# Reshaping a minibinder for molybdenum cofactor guanylyltransferase

An isoleucine on a surface loop marks this site on the Clostridium molybdenum cofactor guanylyltransferase, with helices and charged side chains nearby. All structures and binding effects here are computed predictions, not laboratory measurements.

Target: MINKTLAILAGGKSSRMNYNNKALLSYKEKKFIEHIIEAGKEYKEIIIVSNNIEEYKDFNVRVVKDIYKGNGPLSGIHSALINSSTDKVLCVACDMPLITKNTLNIIGNHSEEYDVLVPKVNEKMQPLCSIYSKKIVTKLEEAIRKNNNKLQLLIKSLNFKVIEGDCKNKFIERDFSNINTEKEYRELEDV

Starting binder: MSELFKRLKERLAEEGLSDEFFDFLQTDEFAELYIAFIDTKDDPAANRAAIERIEEGFARFRAQ

Here is the predicted structure of the unmutated complex.
Amino acid sequence: MINKTLAILAGGKSSRMNYNNKALLSYKEKKFIEHIIEAGKEYKEIIIVSNNIEEYKDFNVRVVKDIYKGNGPLSGIHSALINSSTDKVLCVACDMPLITKNTLNIIGNHSEEYDVLVPKVNEKMQPLCSIYSKKIVTKLEEAIRKNNNKLQLLIKSLNFKVIEGDCKNKFIERDFSNINTEKEYRELEDV
Amino acid sequence: MSELFKRLKERLAEEGLSDEFFDFLQTDEFAELYIAFIDTKDDPAANRAAIERIEEGFARFRAQ
């Protein structure tokens, strides 16, 4: 049991692909969000962050709304931190259906001290699959109030650590794939 | 801010009230009261009054 919360960021306008909610698209007979919930099953708590609570009522996890509307991922991360029962929260984008239990466990079991823990794979930081501490809430609120929505700049101003895996395994780029277009979704069927 | 949440939970929640407290957090009323609380952080008297308004809001929410 990982003594952290997994928060699935399923809110905002970027959660749609055409008129379809990306989190509710299916792959191998499970919805994207169901794949992510299953991958996070060793986390103490799982929550969904969405302003459309009705869409997610059937997944048996708590759904929480943004306090600060209209600030993209920062608002979702903020709501996750406010509503979490744990000090540290892994925030994961809902368009990441290929994320695995092994990858989330490597991230969640990392033992160093940090305010933000950011996976890096193939030279790319993954801020929308990263652990955020409640310690950052004040700085996050300052950024939101100033309409500063640049998540990576905020992270770099904090006590952050970068990981690429654990002692046995490097992260696999495919696990962090974002499915954002109809073409990418169709290609997903070949996995 | 993490400390504010601990205070709110301790002051607003009684035994068996955790689910009601989380439901209150999802209301538009809480969002407005919380933002006002943050906006008063540099004025101790106004900030204490904002906390009291959150407590009153939760009491109203529980009474429904």

Binder residues discussed below are all numbered under 50, and target residues over 50. Each design modifies the current lead, initially the starting binder.

## Design 1: F5V and Q26W

Binder F5, in helix 1, rests against target I82. Q26, in helix 2, touches V64 and hydrogen-bonds to N83 and the K65 backbone. Would F5V with Q26W be a predicted gain or loss for binding?

A large loss, with no reliable pose. Valine has less reach and tryptophan cannot reproduce glutamine's bonds, so either could be responsible.

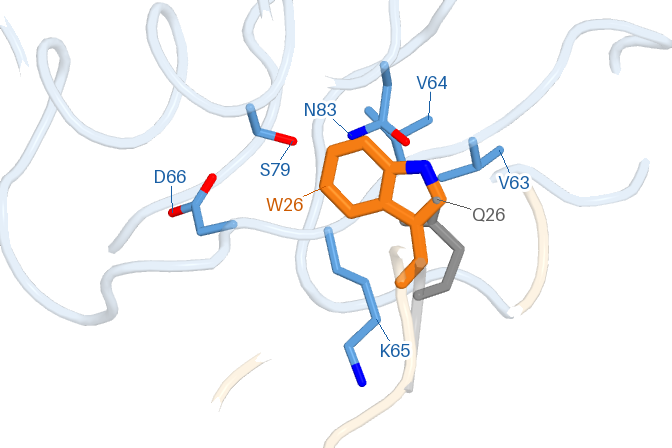
Q26W laid onto the earlier pose near target V64, K65 and N83, with the old side chain gray, the new orange and target residues blue. Dashes in these pictures mark polar contacts in a single prediction; the text counts only contacts that most of the models share.

## Design 2: I38L

Binder I38, in helix 3, packs against target E141. With leucine here, would the modelled complex be more or less stable?

More stable, and this becomes the current lead. L38 touches Y68 as well as E141, while binder M1 gains contact with I82. The added packing may help.

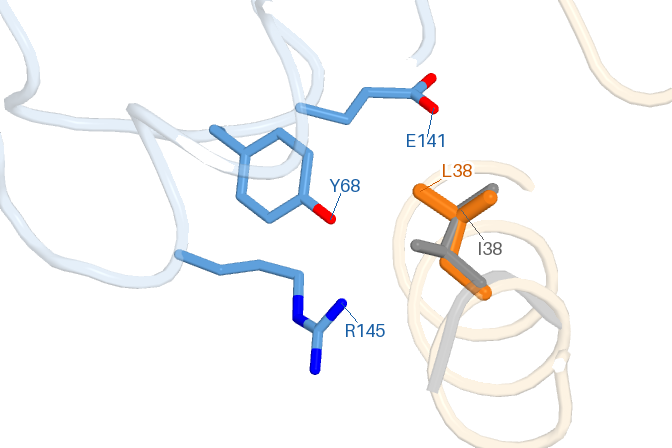
I38L beside target Y68, E141 and R145.

## Design 3: F22W

Binder F22, in helix 2, lies against target R62, V64 and N83. What verdict describes the predicted effect of F22W on binding?

Decline, and a steep one. No dependable pose emerges, perhaps because the larger ring cannot fit where phenylalanine does.

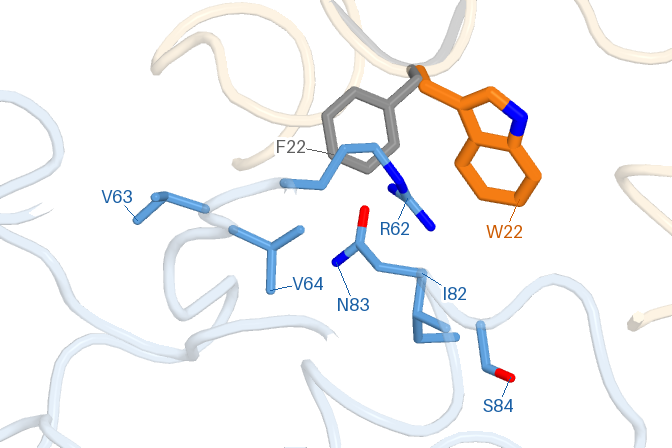
F22W near target R62, V64 and N83.

## Design 4: Q26N and K41A

Binder Q26 bonds to target K65 and N83. K41, in a loop, forms a salt bridge with E142 but lies near the like-charged R145. Is predicted binding preserved, improved or reduced following Q26N and K41A?

Greatly reduced, with placement uncertain. Asparagine may fall short of glutamine's partners, and alanine cannot form the salt bridge. Their effects cannot be separated.

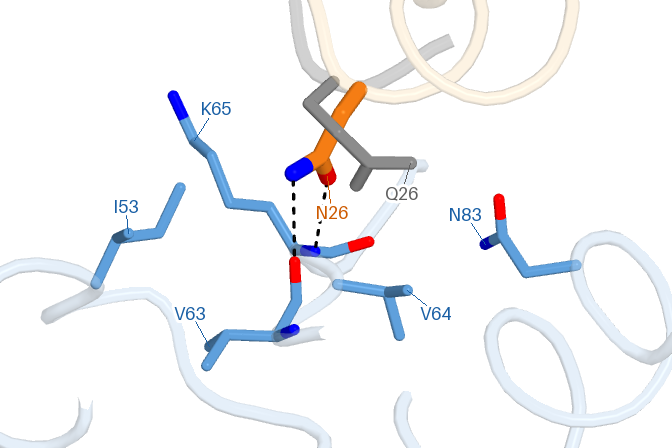
Q26N near target V64, K65 and N83.

## Design 5: F22G and Y34K

Binder F22 covers target R62, V64 and N83. Y34, in helix 3, touches I67 and I82 and hydrogen-bonds to E141. Would F22G with Y34K be a computed gain or loss?

A heavy loss, without a credible pose. Removing both rings probably strips away packing, and glycine may also loosen helix 2.

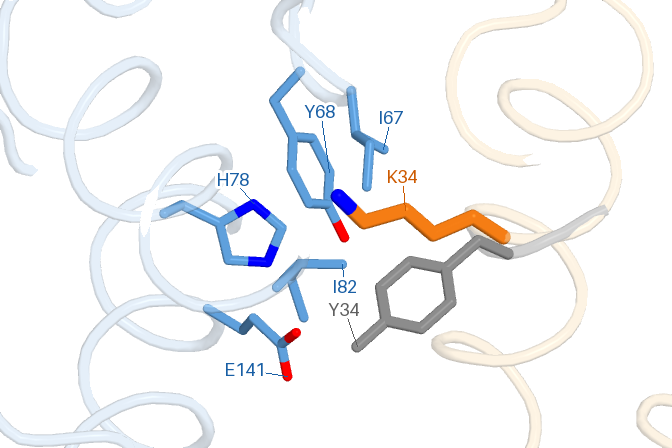
Y34K laid onto the earlier pose near target I67, I82 and E141.

## Design 6: L25Q

Binder L25, in helix 2, only grazes target I82 and N83. Would L25Q make the predicted complex more or less stable?

More stable, so it joins L38 in the current lead. Q25 hydrogen-bonds to N83, suggesting that an amide suits this polar neighbour better than a loosely placed leucine.

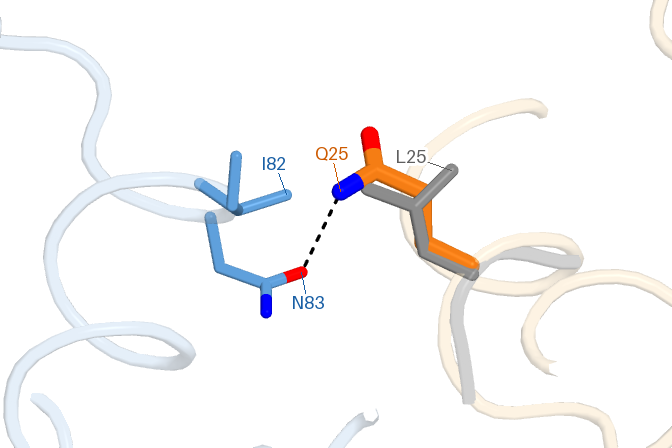
L25Q beside target I82 and N83.

## Design 7: Y34F

Binder Y34 packs against target I67 and hydrogen-bonds to E141. What is Y34F predicted to do to binding?

Decline, sharply, leaving no trustworthy pose. Only the hydroxyl is removed, so its bond to E141 appears important.

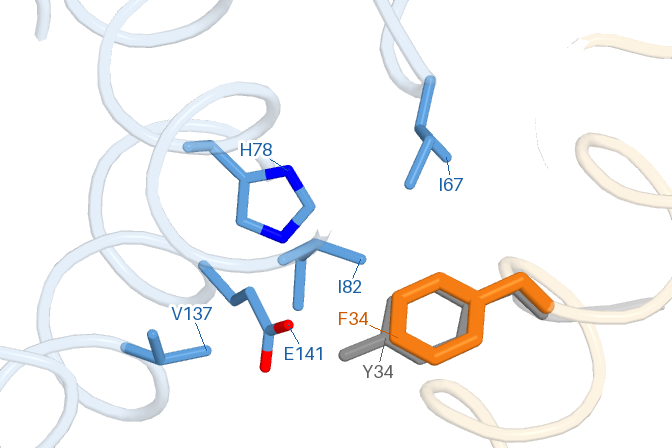
Y34F near target I67, I82 and E141.

## Design 8: R7Q and L38I

Binder R7, in helix 1, has no lasting target contact, while L38 touches Y68 and E141. Is modelled binding preserved, improved or reduced following R7Q and L38I?

Improved, and both changes enter the current lead. Q7 makes no lasting contact either, and the restored I38 keeps E141 but loses Y68. These contacts do not explain the gain, and neither change can be credited alone.

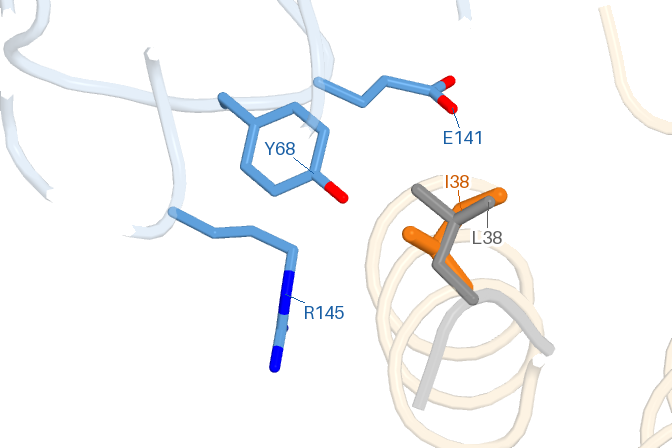
L38I beside target Y68, E141 and R145.

## Design 9: A31E

Binder A31, in helix 3, sits against target I67. Would A31E be an expected gain or loss for binding?

A large loss, with no convincing pose. Glutamate probably crowds the isoleucine and presses a charge against a nonpolar surface.

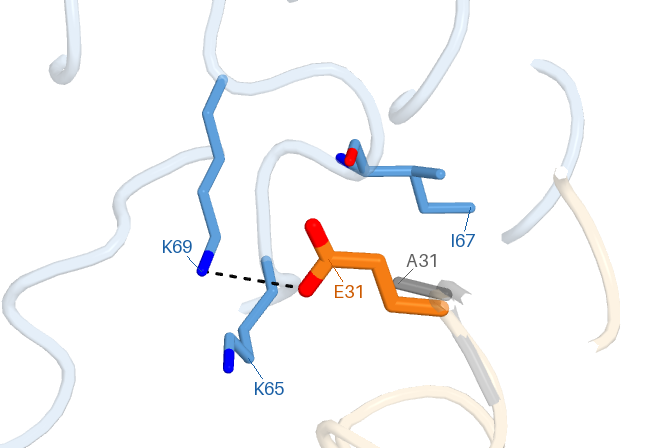
A31E near target K65, I67 and K69.

## Design 10: D19P and F22M

In helix 2, binder D19 forms a salt bridge with target R62, and F22 contacts R62, V64 and N83. With D19P and F22M, would the computed complex be more or less stable?

Much less stable. P19 loses the bridge, and M22 merely brushes R62 and N83. The backbones of binder M1 and S2 now bond to T138, but M1 leaves I82 and V137, and binder K9 loses its bond to the I82 backbone. Either change might cause this shift.

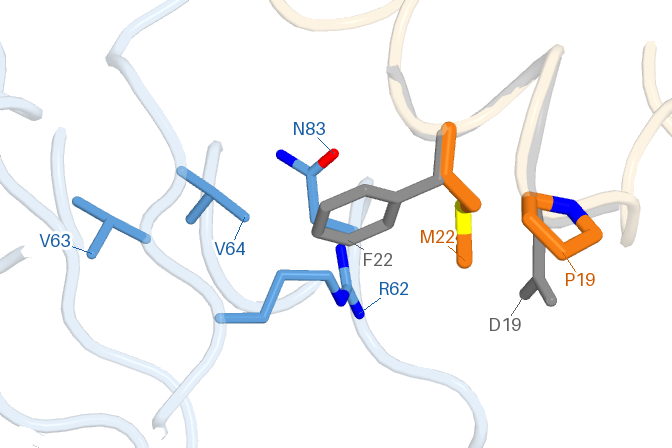
F22M and D19P near target R62, V64 and N83.

## Design 11: M1W

Binder M1, at the chain's start, packs against target I82, K134 and V137. Which word sums up the predicted effect of M1W?

Decline, by a wide margin. W1 keeps I82 and V137 but misses K134, and K9's bond to the I82 backbone disappears. A rigid ring may fit less well than flexible methionine.

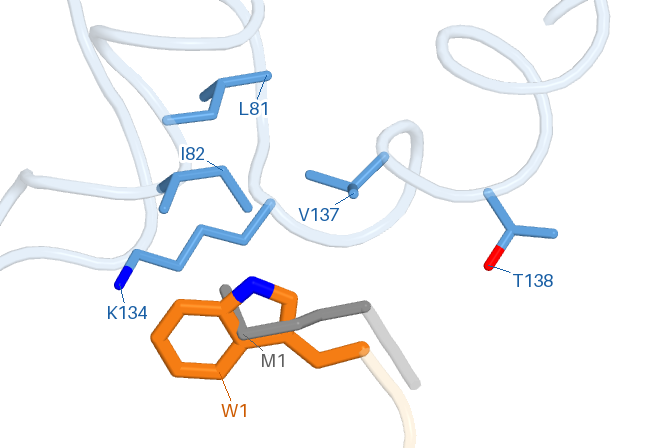
M1W near target I82, K134 and V137.

## Design 12: I35R

Binder I35, in helix 3, touches target I67 and Y68. Is predicted binding preserved, improved or reduced following I35R?

Roughly preserved, and the current lead stays. R35 still touches Y68 and hydrogen-bonds to the I67 backbone, which may offset the lost packing.

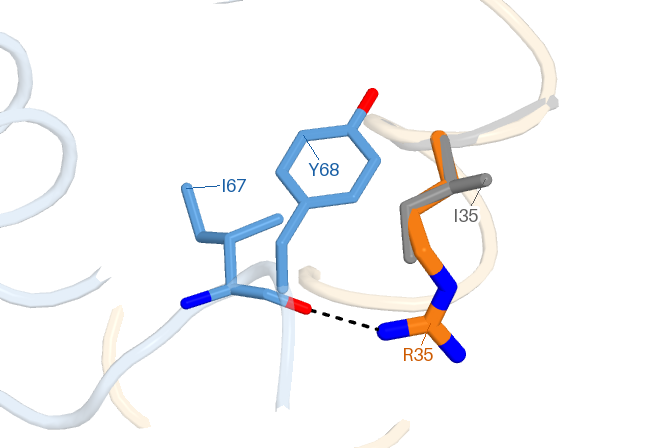
I35R beside target I67 and Y68.

## Design 13: M1I and A31I

Binder M1 contacts target I82, K134 and V137, and A31 meets I67. Would isoleucine at both positions be a modelled gain or loss?

A major loss, with no reliable placement. Branching could cost reach at position 1 or crowd position 31, and either might suffice.

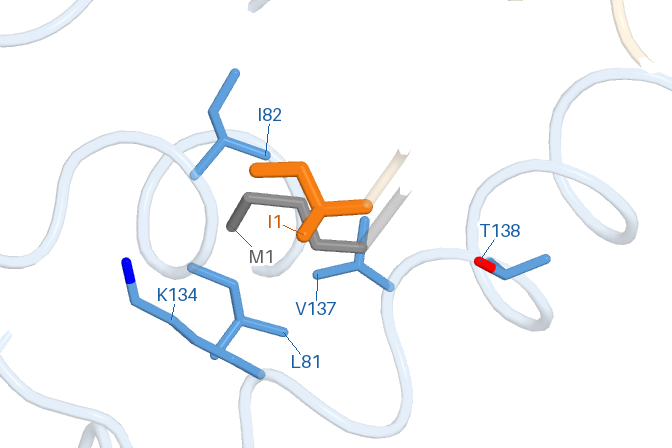
M1I near target I82, K134 and V137.

## Design 14: Q25N

Binder Q25 hydrogen-bonds to target N83. Would Q25N leave the predicted complex more or less stable?

About equally stable, so Q25 stays. N25 makes the same bond, suggesting that the amide matters more than its length here.

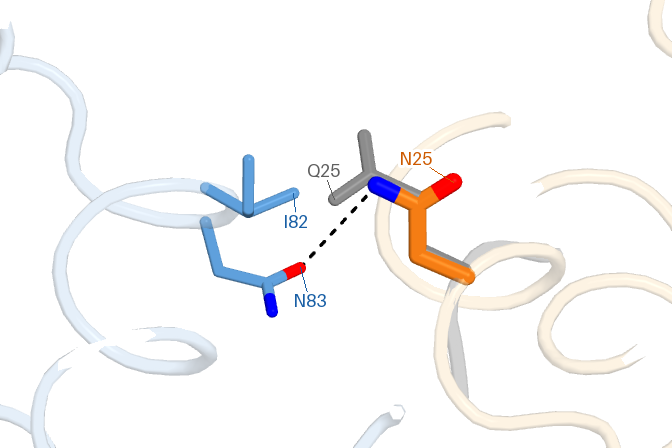
Q25N beside target I82 and N83.

## Design 15: F5W and F30H

Binder F5 rests on target I82, and F30, in helix 3, on I67. How is binding expected to respond to F5W with F30H?

Decline, a severe one, with the pose unresolved. Tryptophan may be too bulky or histidine too polar for these isoleucines.

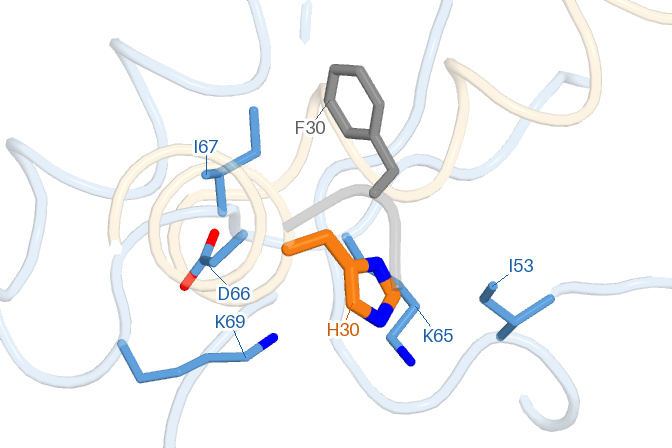
F30H laid onto the earlier pose near target K65, I67 and K69.

## What the target wants from a binder

Design 8 is the best overall, differing from the start by R7Q and L25Q. Its predicted binding is far better, and its interface is modelled with confidence.

Final binder: MSELFKQLKERLAEEGLSDEFFDFQQTDEFAELYIAFIDTKDDPAANRAAIERIEEGFARFRAQ

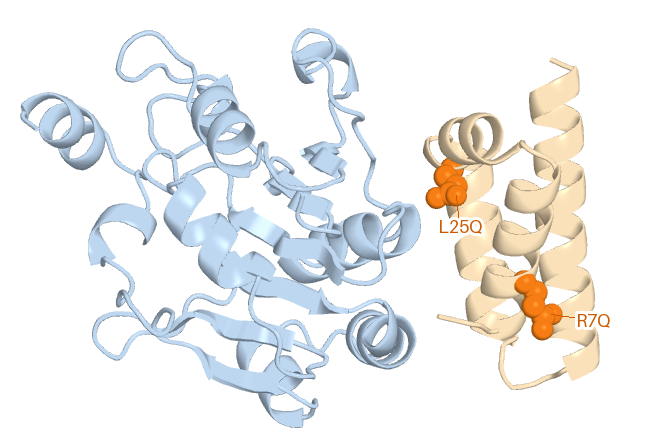
The final complex, with the target pale blue, the binder pale orange and the changed side chains as orange spheres.

The predictions favor nonpolar cover for the target's isoleucines: binder F30, a small A31 and Y34's ring on I67, with F5 and flexible M1 on I82. They also favor phenylalanine at 22, against V64.

The preferred polar partners are Y34's hydroxyl for target E141, an amide at 25 for N83, and Q26 for N83 and the K65 backbone. Binder D19, D28, D39 and K41 pair with target R62, K65, R145 and E142, though none is tested alone. Position 35 accepts isoleucine or arginine, and 38 isoleucine or leucine.

The predictions argue against tryptophan at 1 or 22, glutamate at 31 and removing Y34's hydroxyl. Evidence for keeping F5, Q26 and F30 is less direct, since it comes only from paired changes.